# Design review: a minibinder against a DUF600 family protein

DUF600 family protein target: MHEKQEINFCLEQIFRITKALAPENNWSSIYIEGYIVGSITEVKSWYVLQNTETRIEFETFDLDYINEDTKNNNIGNFIEKLRELTYHPNKGAWYTISIEYTQNNKPLTAYNYSDIPAFEEPLPLAIYKKDLKLFPRPTEAIPSWLV

Starting binder: MKEILDYPSEDYAFVFDFESGKLFLSVMGRVFVAKAREDGTVEVRSVSGAIEVTISREGKARVVNRAKDEVVYVN

Co-folded model of the target and the binder:
Amino acid sequence: MHEKQEINFCLEQIFRITKALAPENNWSSIYIEGYIVGSITEVKSWYVLQNTETRIEFETFDLDYINEDTKNNNIGNFIEKLRELTYHPNKGAWYTISIEYTQNNKPLTAYNYSDIPAFEEPLPLAIYKKDLKLFPRPTEAIPSWLV
Amino acid sequence: MKEILDYPSEDYAFVFDFESGKLFLSVMGRVFVAKAREDGTVEVRSVSGAIEVTISREGKARVVNRAKDEVVYVN
Repeated sequence: MHEKQEINFCLEQIFRITKALAPENNWSSIYIEGYIVGSITEVKSWYVLQNTETRIEFETFDLDYINEDTKNNNIGNFIEKLRELTYHPNKGAWYTISIEYTQNNKPLTAYNYSDIPAFEEPLPLAIYKKDLKLFPRPTEAIPSWLV
Repeated sequence: MKEILDYPSEDYAFVFDFESGKLFLSVMGRVFVAKAREDGTVEVRSVSGAIEVTISREGKARVVNRAKDEVVYVN
């Protein structure tokens, strides 16, 4: 019950950060793709302008913005917290989150538990194996690329 | 033998991979990669490769914008 409130808070903070850093105000959607293993996070973000279908990538890493509030302007912290709050013992912890924000609706979220996350620079498999100790899952739920 | 050393914290996290000699540093959803060169110089790059920092054993630092081929700092 209050975990749902914490999840919603994290999603709201991710939106606050990405909206503040989006280069245009006339967007219809913001899309986030977050990759995580252990405490390593990588975020990609896009916006779609009104009356278009084209996603335009933008950067959410901004040192001036981070320095205004280092605790609350770090998007990675909220992605990590979301992962902890959404851990499921039968599935484990996901490696990729996809989020769609619109101006008027609740965000749409999707989790990927099985595919290797698309970090730009691949991380060593050892961190994934250590992550399985922190976020255990049944043997049948372990991705084949980890075994 | 350890395969990796990792450090989780609230402000940043890193993973050092002993096999490749790479350090992965994660800050605010951005990953930077650092590796020591044969001469002991430490190179740190953003994942995109746009920003590179090198620090020699003597502490001389150089920051380069690789996208613009532009040196933005030396000490």

All structures and binding changes described here were computed by a model, not measured.

## Trial 1: Lys22→Ala/Arg30→Met

Binder Lys22, on strand 3, formed a salt bridge with target Glu121. Binder Arg30, on strand 4, paired with target Glu59 and lay against Phe61. With Ala and Met in their places, the binder was expected to bind about as avidly as the starting design, which remained the baseline.

Met30 kept the Phe61 contact, while Ala22 made no lasting contact. Both salt bridges appeared dispensable, as solvent-exposed ones often are.

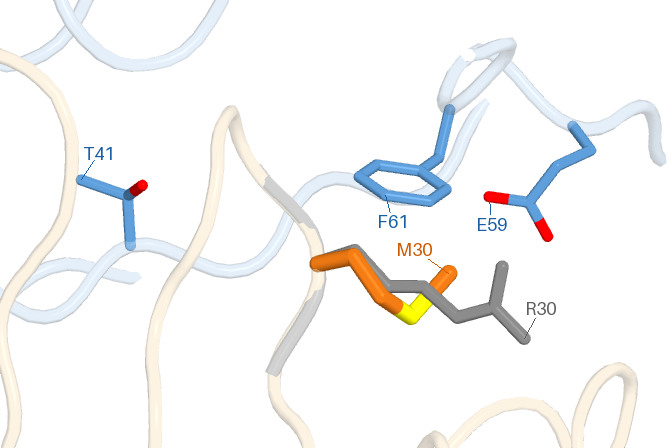
Arg30→Met, with the old side chain gray, the new one orange, and target Thr41, Glu59 and Phe61 blue. Here and below, any dashes link polar atoms that lie close in one sampled model; some don't hold up in repeat predictions, and the text doesn't count them.

## Trial 2: Phe24→Met/Arg30→Asn

Binder Phe24, on strand 3, covered the target loop from Glu121 to Pro124, and Arg30 met target Glu59 and Phe61. The predicted consequence of these edits was preserved binding, and the baseline stood.

Met24 touched only target Leu123, and Asn30 stayed against Phe61. A new hydrogen bond from binder Ser48 to target Glu59 may have offset the reduced packing.

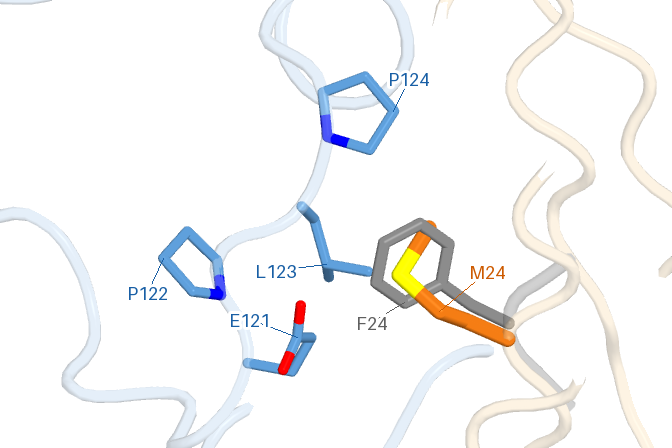
Phe24→Met beside target Glu121, Pro122, Leu123 and Pro124.

## Trial 3: Ile4→Asn/Asp6→Ser/Arg30→His

On binder strand 1, Ile4 rested on target Pro124, Ala126 and Ile127, while Asp6 touched Ile127 and paired with Lys130. After both were replaced, along with binder Arg30, the modelled interface was far less stable, and the edits were dropped.

No reliable bound arrangement emerged. Since position 30 had tolerated other residues, the likelier cause was the loss of nonpolar contact and charge pairing at the target helix.

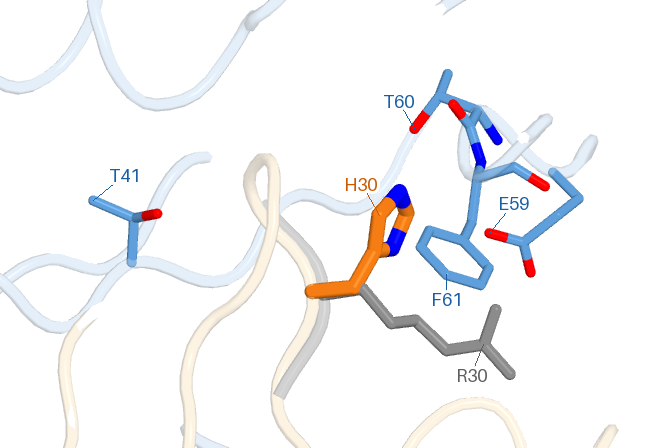
Arg30→His with target Thr41, Glu59, Thr60 and Phe61.

## Trial 4: Phe24→Trp/Met28→Ala

Binder Phe24 lay along target Glu121 to Pro124. Met28, in a binder loop, contacted target Phe61, Ile66 and Asn74, with a backbone hydrogen bond to Asn74. Evaluated together, the edits helped predicted binding, and the variant became the baseline.

Trp24 kept the loop contacts and hydrogen-bonded to the backbone of target Glu121, while binder Val15 gained contact with target Leu123. Ala28 retained the packing but lost the hydrogen bond. The indole's broad face and NH donor plausibly suited this proline-rich loop, though neither edit was tested alone.

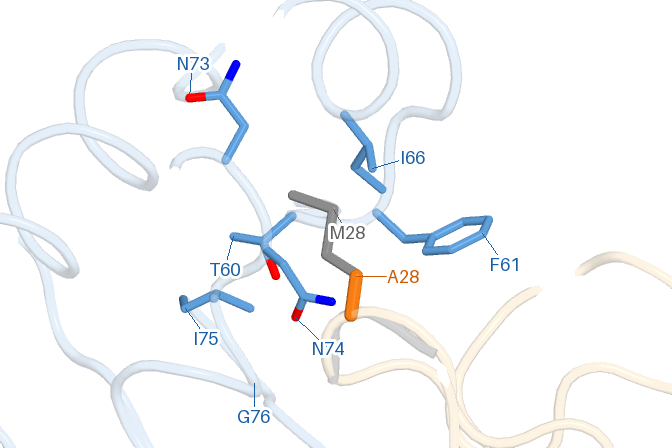
Met28→Ala among target residues including Phe61, Ile66 and Asn74.

## Trial 5: Ile4→Ser/Ser26→Gln

The edits replaced binder Ile4, which touched target Ala126 and Ile127, and Ser26 on strand 3, which sat against target Ile40 and hydrogen-bonded to Thr41. The computed hold on the target was far looser, and the baseline was kept.

The binder could not be placed with confidence. Serine may have left the target helix poorly covered, or glutamine may have been too long for the space beside Thr41.

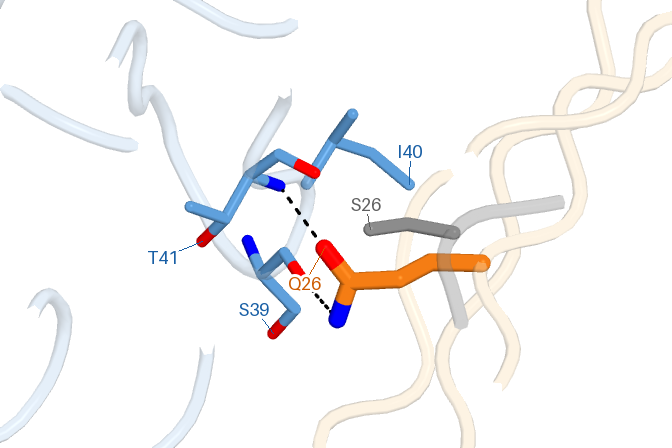
Ser26→Gln beside target Ser39, Ile40 and Thr41.

## Trial 6: Glu10→Pro/Glu43→Ser

Glu10, in a binder loop, made a backbone hydrogen bond to target Asn77, while Glu43, on binder strand 5, had no steady partner. The variant was predicted to engage the target far more strongly than the baseline did, and replaced it.

Pro10 only grazed Asn77, Ser43 made no lasting contact, and some interactions elsewhere disappeared, so the contacts did not explain the gain. A stiffer loop, or less negative charge near an acidic target surface, might have contributed.

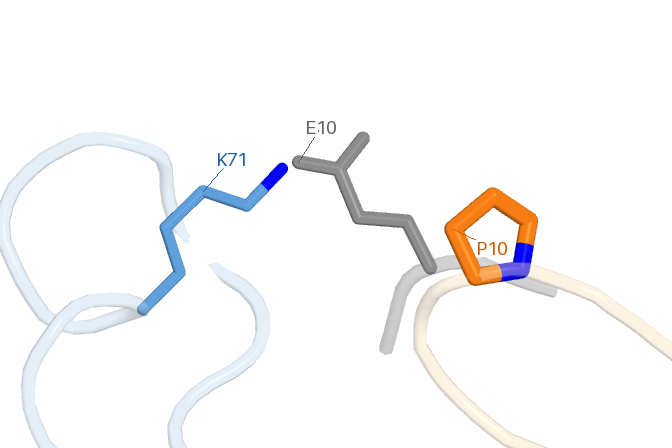
Glu10→Pro with target Lys71.

## Trial 7: Asp17→Ser/Gly29→Arg

Asp17, on binder strand 2, touched target Pro124, and binder loop residue Gly29 shared a backbone-to-backbone hydrogen bond with target Val43. The edited binder was expected to bind far less avidly than the baseline and was set aside.

There was no dependable pose to inspect. Glycine permits backbone angles that other residues resist, so arginine may have distorted the loop, although an effect of Ser17 could not be excluded.

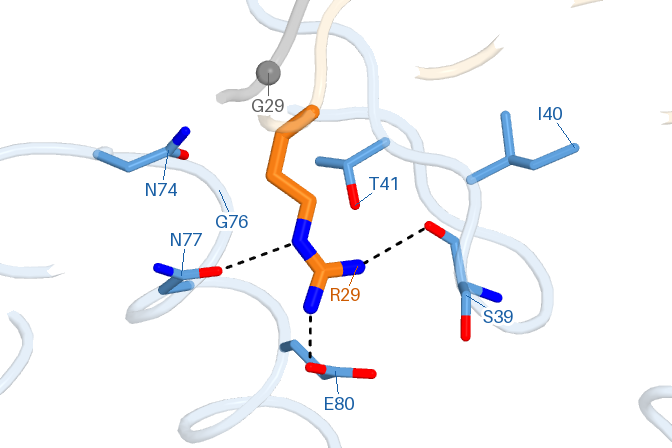
Gly29→Arg with target residues including Thr41, Asn74, Asn77 and Glu80.

## Trial 8: Phe18→Leu/Arg45→Lys/Glu58→Asp

Binder loop residues Phe18 and Glu58, and Arg45 on strand 5, all lacked persistent target contacts. The predicted consequence of replacing them was greatly weakened binding, so the baseline stayed.

The new residues also lacked such contacts, and binder Val27 even regained target Phe61. The interface offered no explanation; a disturbance of the binder's own fold was one possibility.

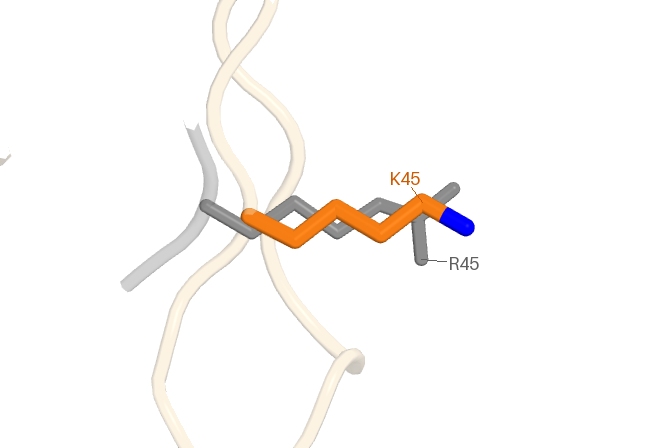
Arg45→Lys, with the old binder laid onto the new pose and no target residue close enough to draw.

## Trial 9: Asp6→Tyr/Pro10→Ser/Asn65→Leu

Binder Asp6 paired with target Lys130, Pro10 brushed target Asn77, and Asn65, on strand 7, skimmed target Ile66. The modelled interface after these edits was less stable, and they were not kept.

Tyr6 still touched target Ile127 and Lys130 and bonded to the Ser39 backbone, but the salt bridge was gone. The Ser10 backbone bonded to target Asn74 and Asn77, while Leu65 had no steady contact. Losing the charge pair or proline's rigidity may have outweighed the added hydrogen bonds.

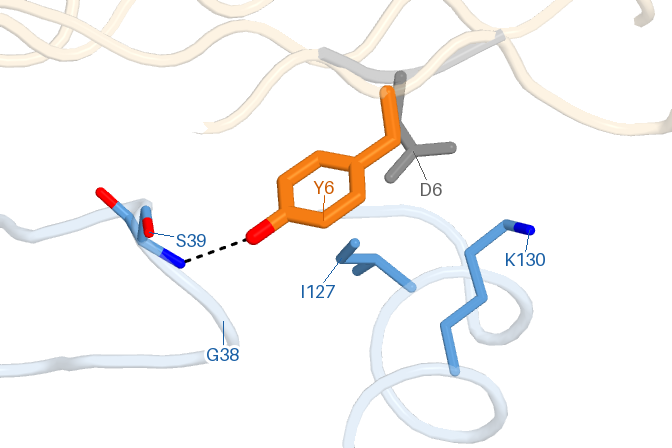
Asp6→Tyr with target Gly38, Ser39, Ile127 and Lys130.

## Trial 10: Ala13→Leu/Trp24→Leu

Ala13, on binder strand 2, sat against target Ser39, and binder Trp24 covered the target's Glu121 loop. Placing leucine at both positions badly hurt predicted binding, leaving the baseline unchanged.

No trustworthy complex was obtained. Leucine might have crowded Ser39, or its branched shape might have fitted the loop less well than a flat ring or flexible methionine.

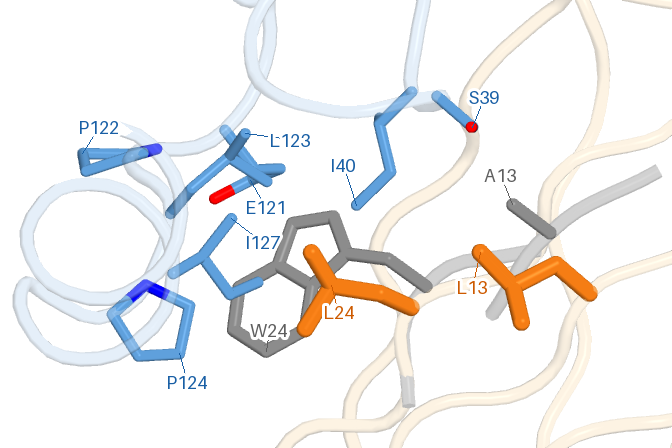
Trp24→Leu and Ala13→Leu with target Ser39, Ile40, Glu121 to Pro124, and Ile127.

## Trial 11: Ala13→His/Ala28→Thr/Val31→Ser

Binder Ala13 touched target Ser39, Ala28 lay against target Tyr65 in this comparison, and Val31, on strand 4, met target Glu42. With the edits, the computed hold was far looser, and they were discarded.

His13 bonded to the backbone of target Ser39 and Ile40, Thr28 bonded to that of Ile75, and Ser31 stayed on Glu42. However, the binder shifted, and its Glu3 and Ile4 lost their contacts with the target helix. The new bonds seemingly came at the expense of that anchor.

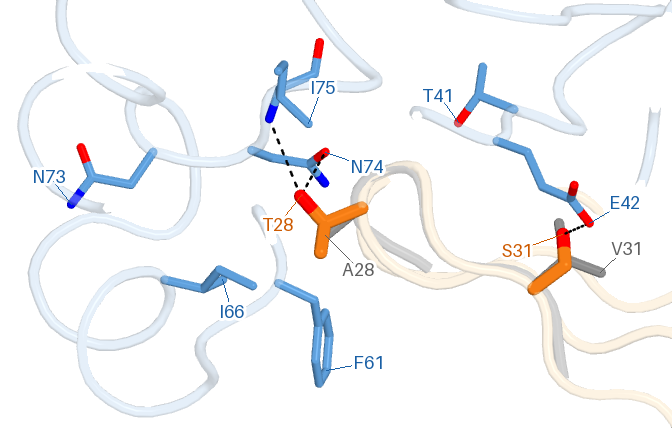
Ala28→Thr and Val31→Ser with target residues including Glu42, Phe61, Asn74 and Ile75.

## Trial 12: Pro8→Gln/Pro10→Ile

Binder Pro8, on strand 1, and Pro10 made only glancing contact with target Ser39 and Asn77, respectively. The variant was predicted to engage the target about as strongly as the baseline, which was retained.

Gln8 hydrogen-bonded to target Ser39 and Glu80, Ile10 remained peripheral, and binder Val15 lost target Leu123. Proline was apparently not essential at position 10, at least alongside Gln8.

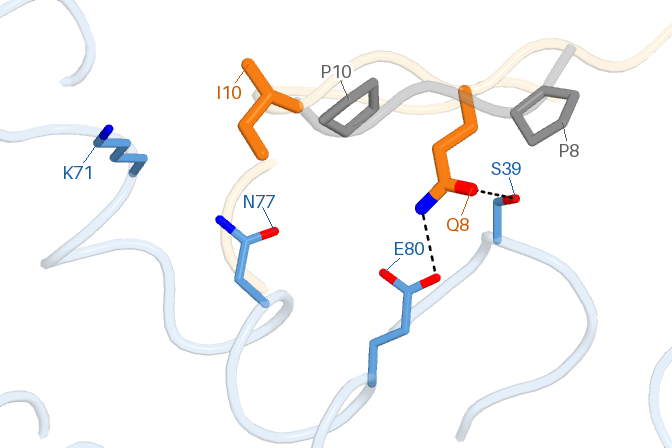
Pro10→Ile and Pro8→Gln with target Ser39, Lys71, Asn77 and Glu80.

## Trial 13: Trp24→Gln/Ser46→His

Binder Trp24 spanned target Glu121 to Pro124, whereas Ser46, in a binder loop, had no regular partner. The edited binder was expected to bind far less avidly, and the baseline stood.

Its position on the target was uncertain. Glutamine can donate a hydrogen bond but offers little nonpolar surface, so lost packing at position 24 was the likelier cause.

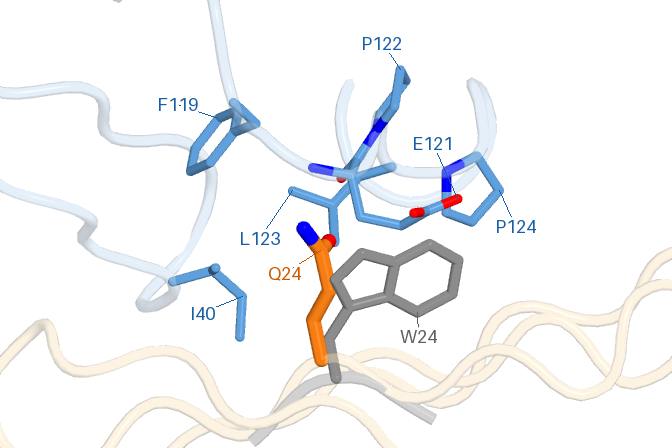
Trp24→Gln, laid onto the earlier design's pose, with target Ile40, Phe119 and Glu121 to Pro124.

## Trial 14: Pro8→Ala/Ala34→Ser/Val47→Ala

Binder Pro8 grazed target Ser39, while binder Ala34, on strand 4, and loop residue Val47 had no steady contacts in the baseline. Together the edits helped predicted binding and were carried forward.

Ala47 settled against target Leu63, while Ala8 and Ser34 behaved like their predecessors. A smaller side chain may have let the loop approach Leu63, but its contribution was not isolated.

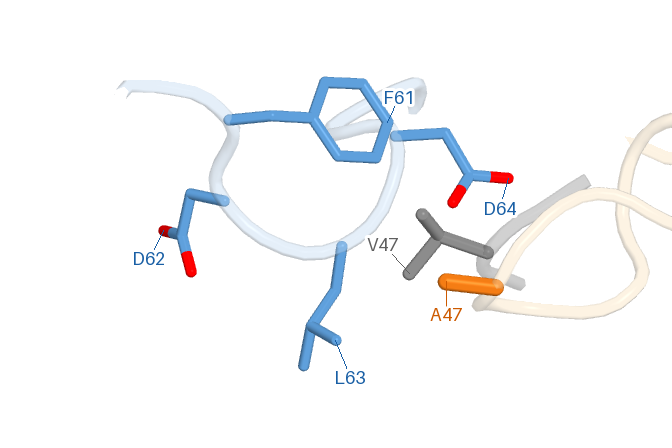
Val47→Ala with target Phe61, Asp62, Leu63 and Asp64.

## Trial 15: Trp24→Tyr/Arg30→Ser

Binder Trp24 covered the target loop and bonded to its Glu121 backbone, while Arg30 leaned on target Phe61. After the edits, the computed hold was neither tighter nor looser, and the baseline was kept.

Tyr24 covered the same residues and bonded to the backbone of target Pro122 instead, suggesting that another aromatic donor could serve. Ser30 made only faint contacts.

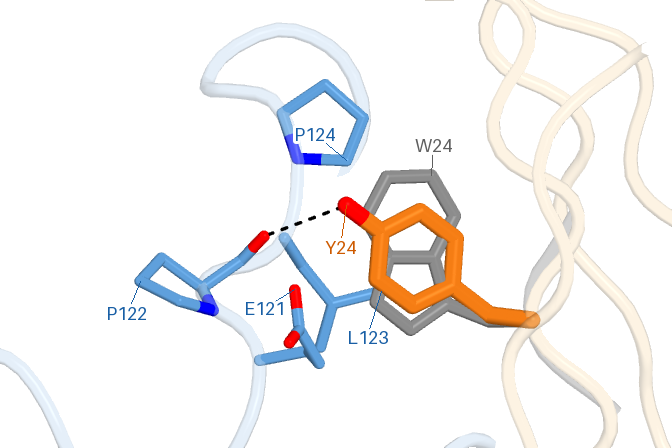
Trp24→Tyr beside target Glu121 to Pro124.

## Trial 16: Phe14→Arg/Ser26→Arg

Phe14, on binder strand 2, skimmed target Ile40, and binder Ser26 fitted against target Ile40 and the Thr41 backbone. The variant was predicted to engage the target far less strongly and was not adopted.

Arg14 stayed marginal. Arg26 bonded to target Ser39, Thr41 and Asn77 and paired with Glu80, while binder Ala28 lost target Asn74. These mostly richer contacts did not explain the decline; crowding at position 26 or loss of Phe14 from the fold might have.

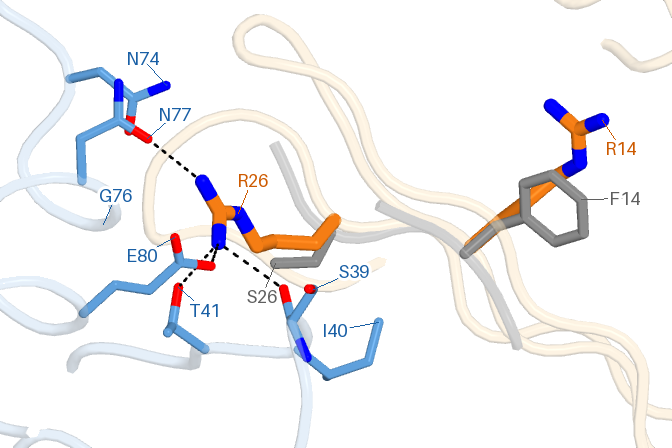
Ser26→Arg and Phe14→Arg with target residues including Ile40, Thr41, Asn77 and Glu80.

## The final design and what the predictions favored

The best design came from trial 14 and was predicted to bind far better than the start. It carried Pro8→Ala/Glu10→Pro/Phe24→Trp/Met28→Ala/Ala34→Ser/Glu43→Ser/Val47→Ala.

Final binder: MKEILDYASPDYAFVFDFESGKLWLSVAGRVFVSKAREDGTVSVRSASGAIEVTISREGKARVVNRAKDEVVYVN

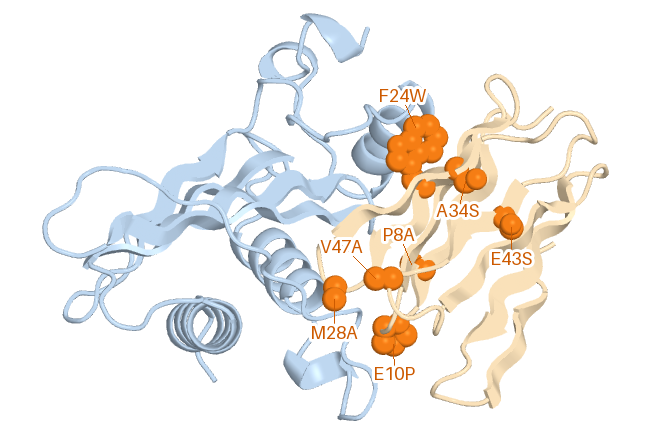
The final complex, with the target pale blue, the binder pale orange and the changed side chains as orange spheres.

Because edits always came in groups, preferences at single positions remained inferences. The predictions favored an aromatic hydrogen-bond donor, Trp or Tyr, at binder position 24 over target Glu121 to Pro124. They also favored nonpolar Ile4 and acidic Asp6 against the target helix bearing Ile127 and Lys130.

Small binder residues suited the close approaches: Ala13 and Ser26 at target Ser39 to Thr41, Ala28 at Phe61 and Asn74, Gly29 at Val43, and Ala47 at Leu63. Replacing binder Glu10 and Glu43 with Pro and Ser was strongly favored, while positions 22 and 30 did not need their charges.

The predictions argued against bulk at binder positions 13, 26 and 29, small polar residues at 4, and Leu or Gln at 24. Extra hydrogen bonds did not guarantee a predicted gain, and even conservative edits away from the interface could be costly.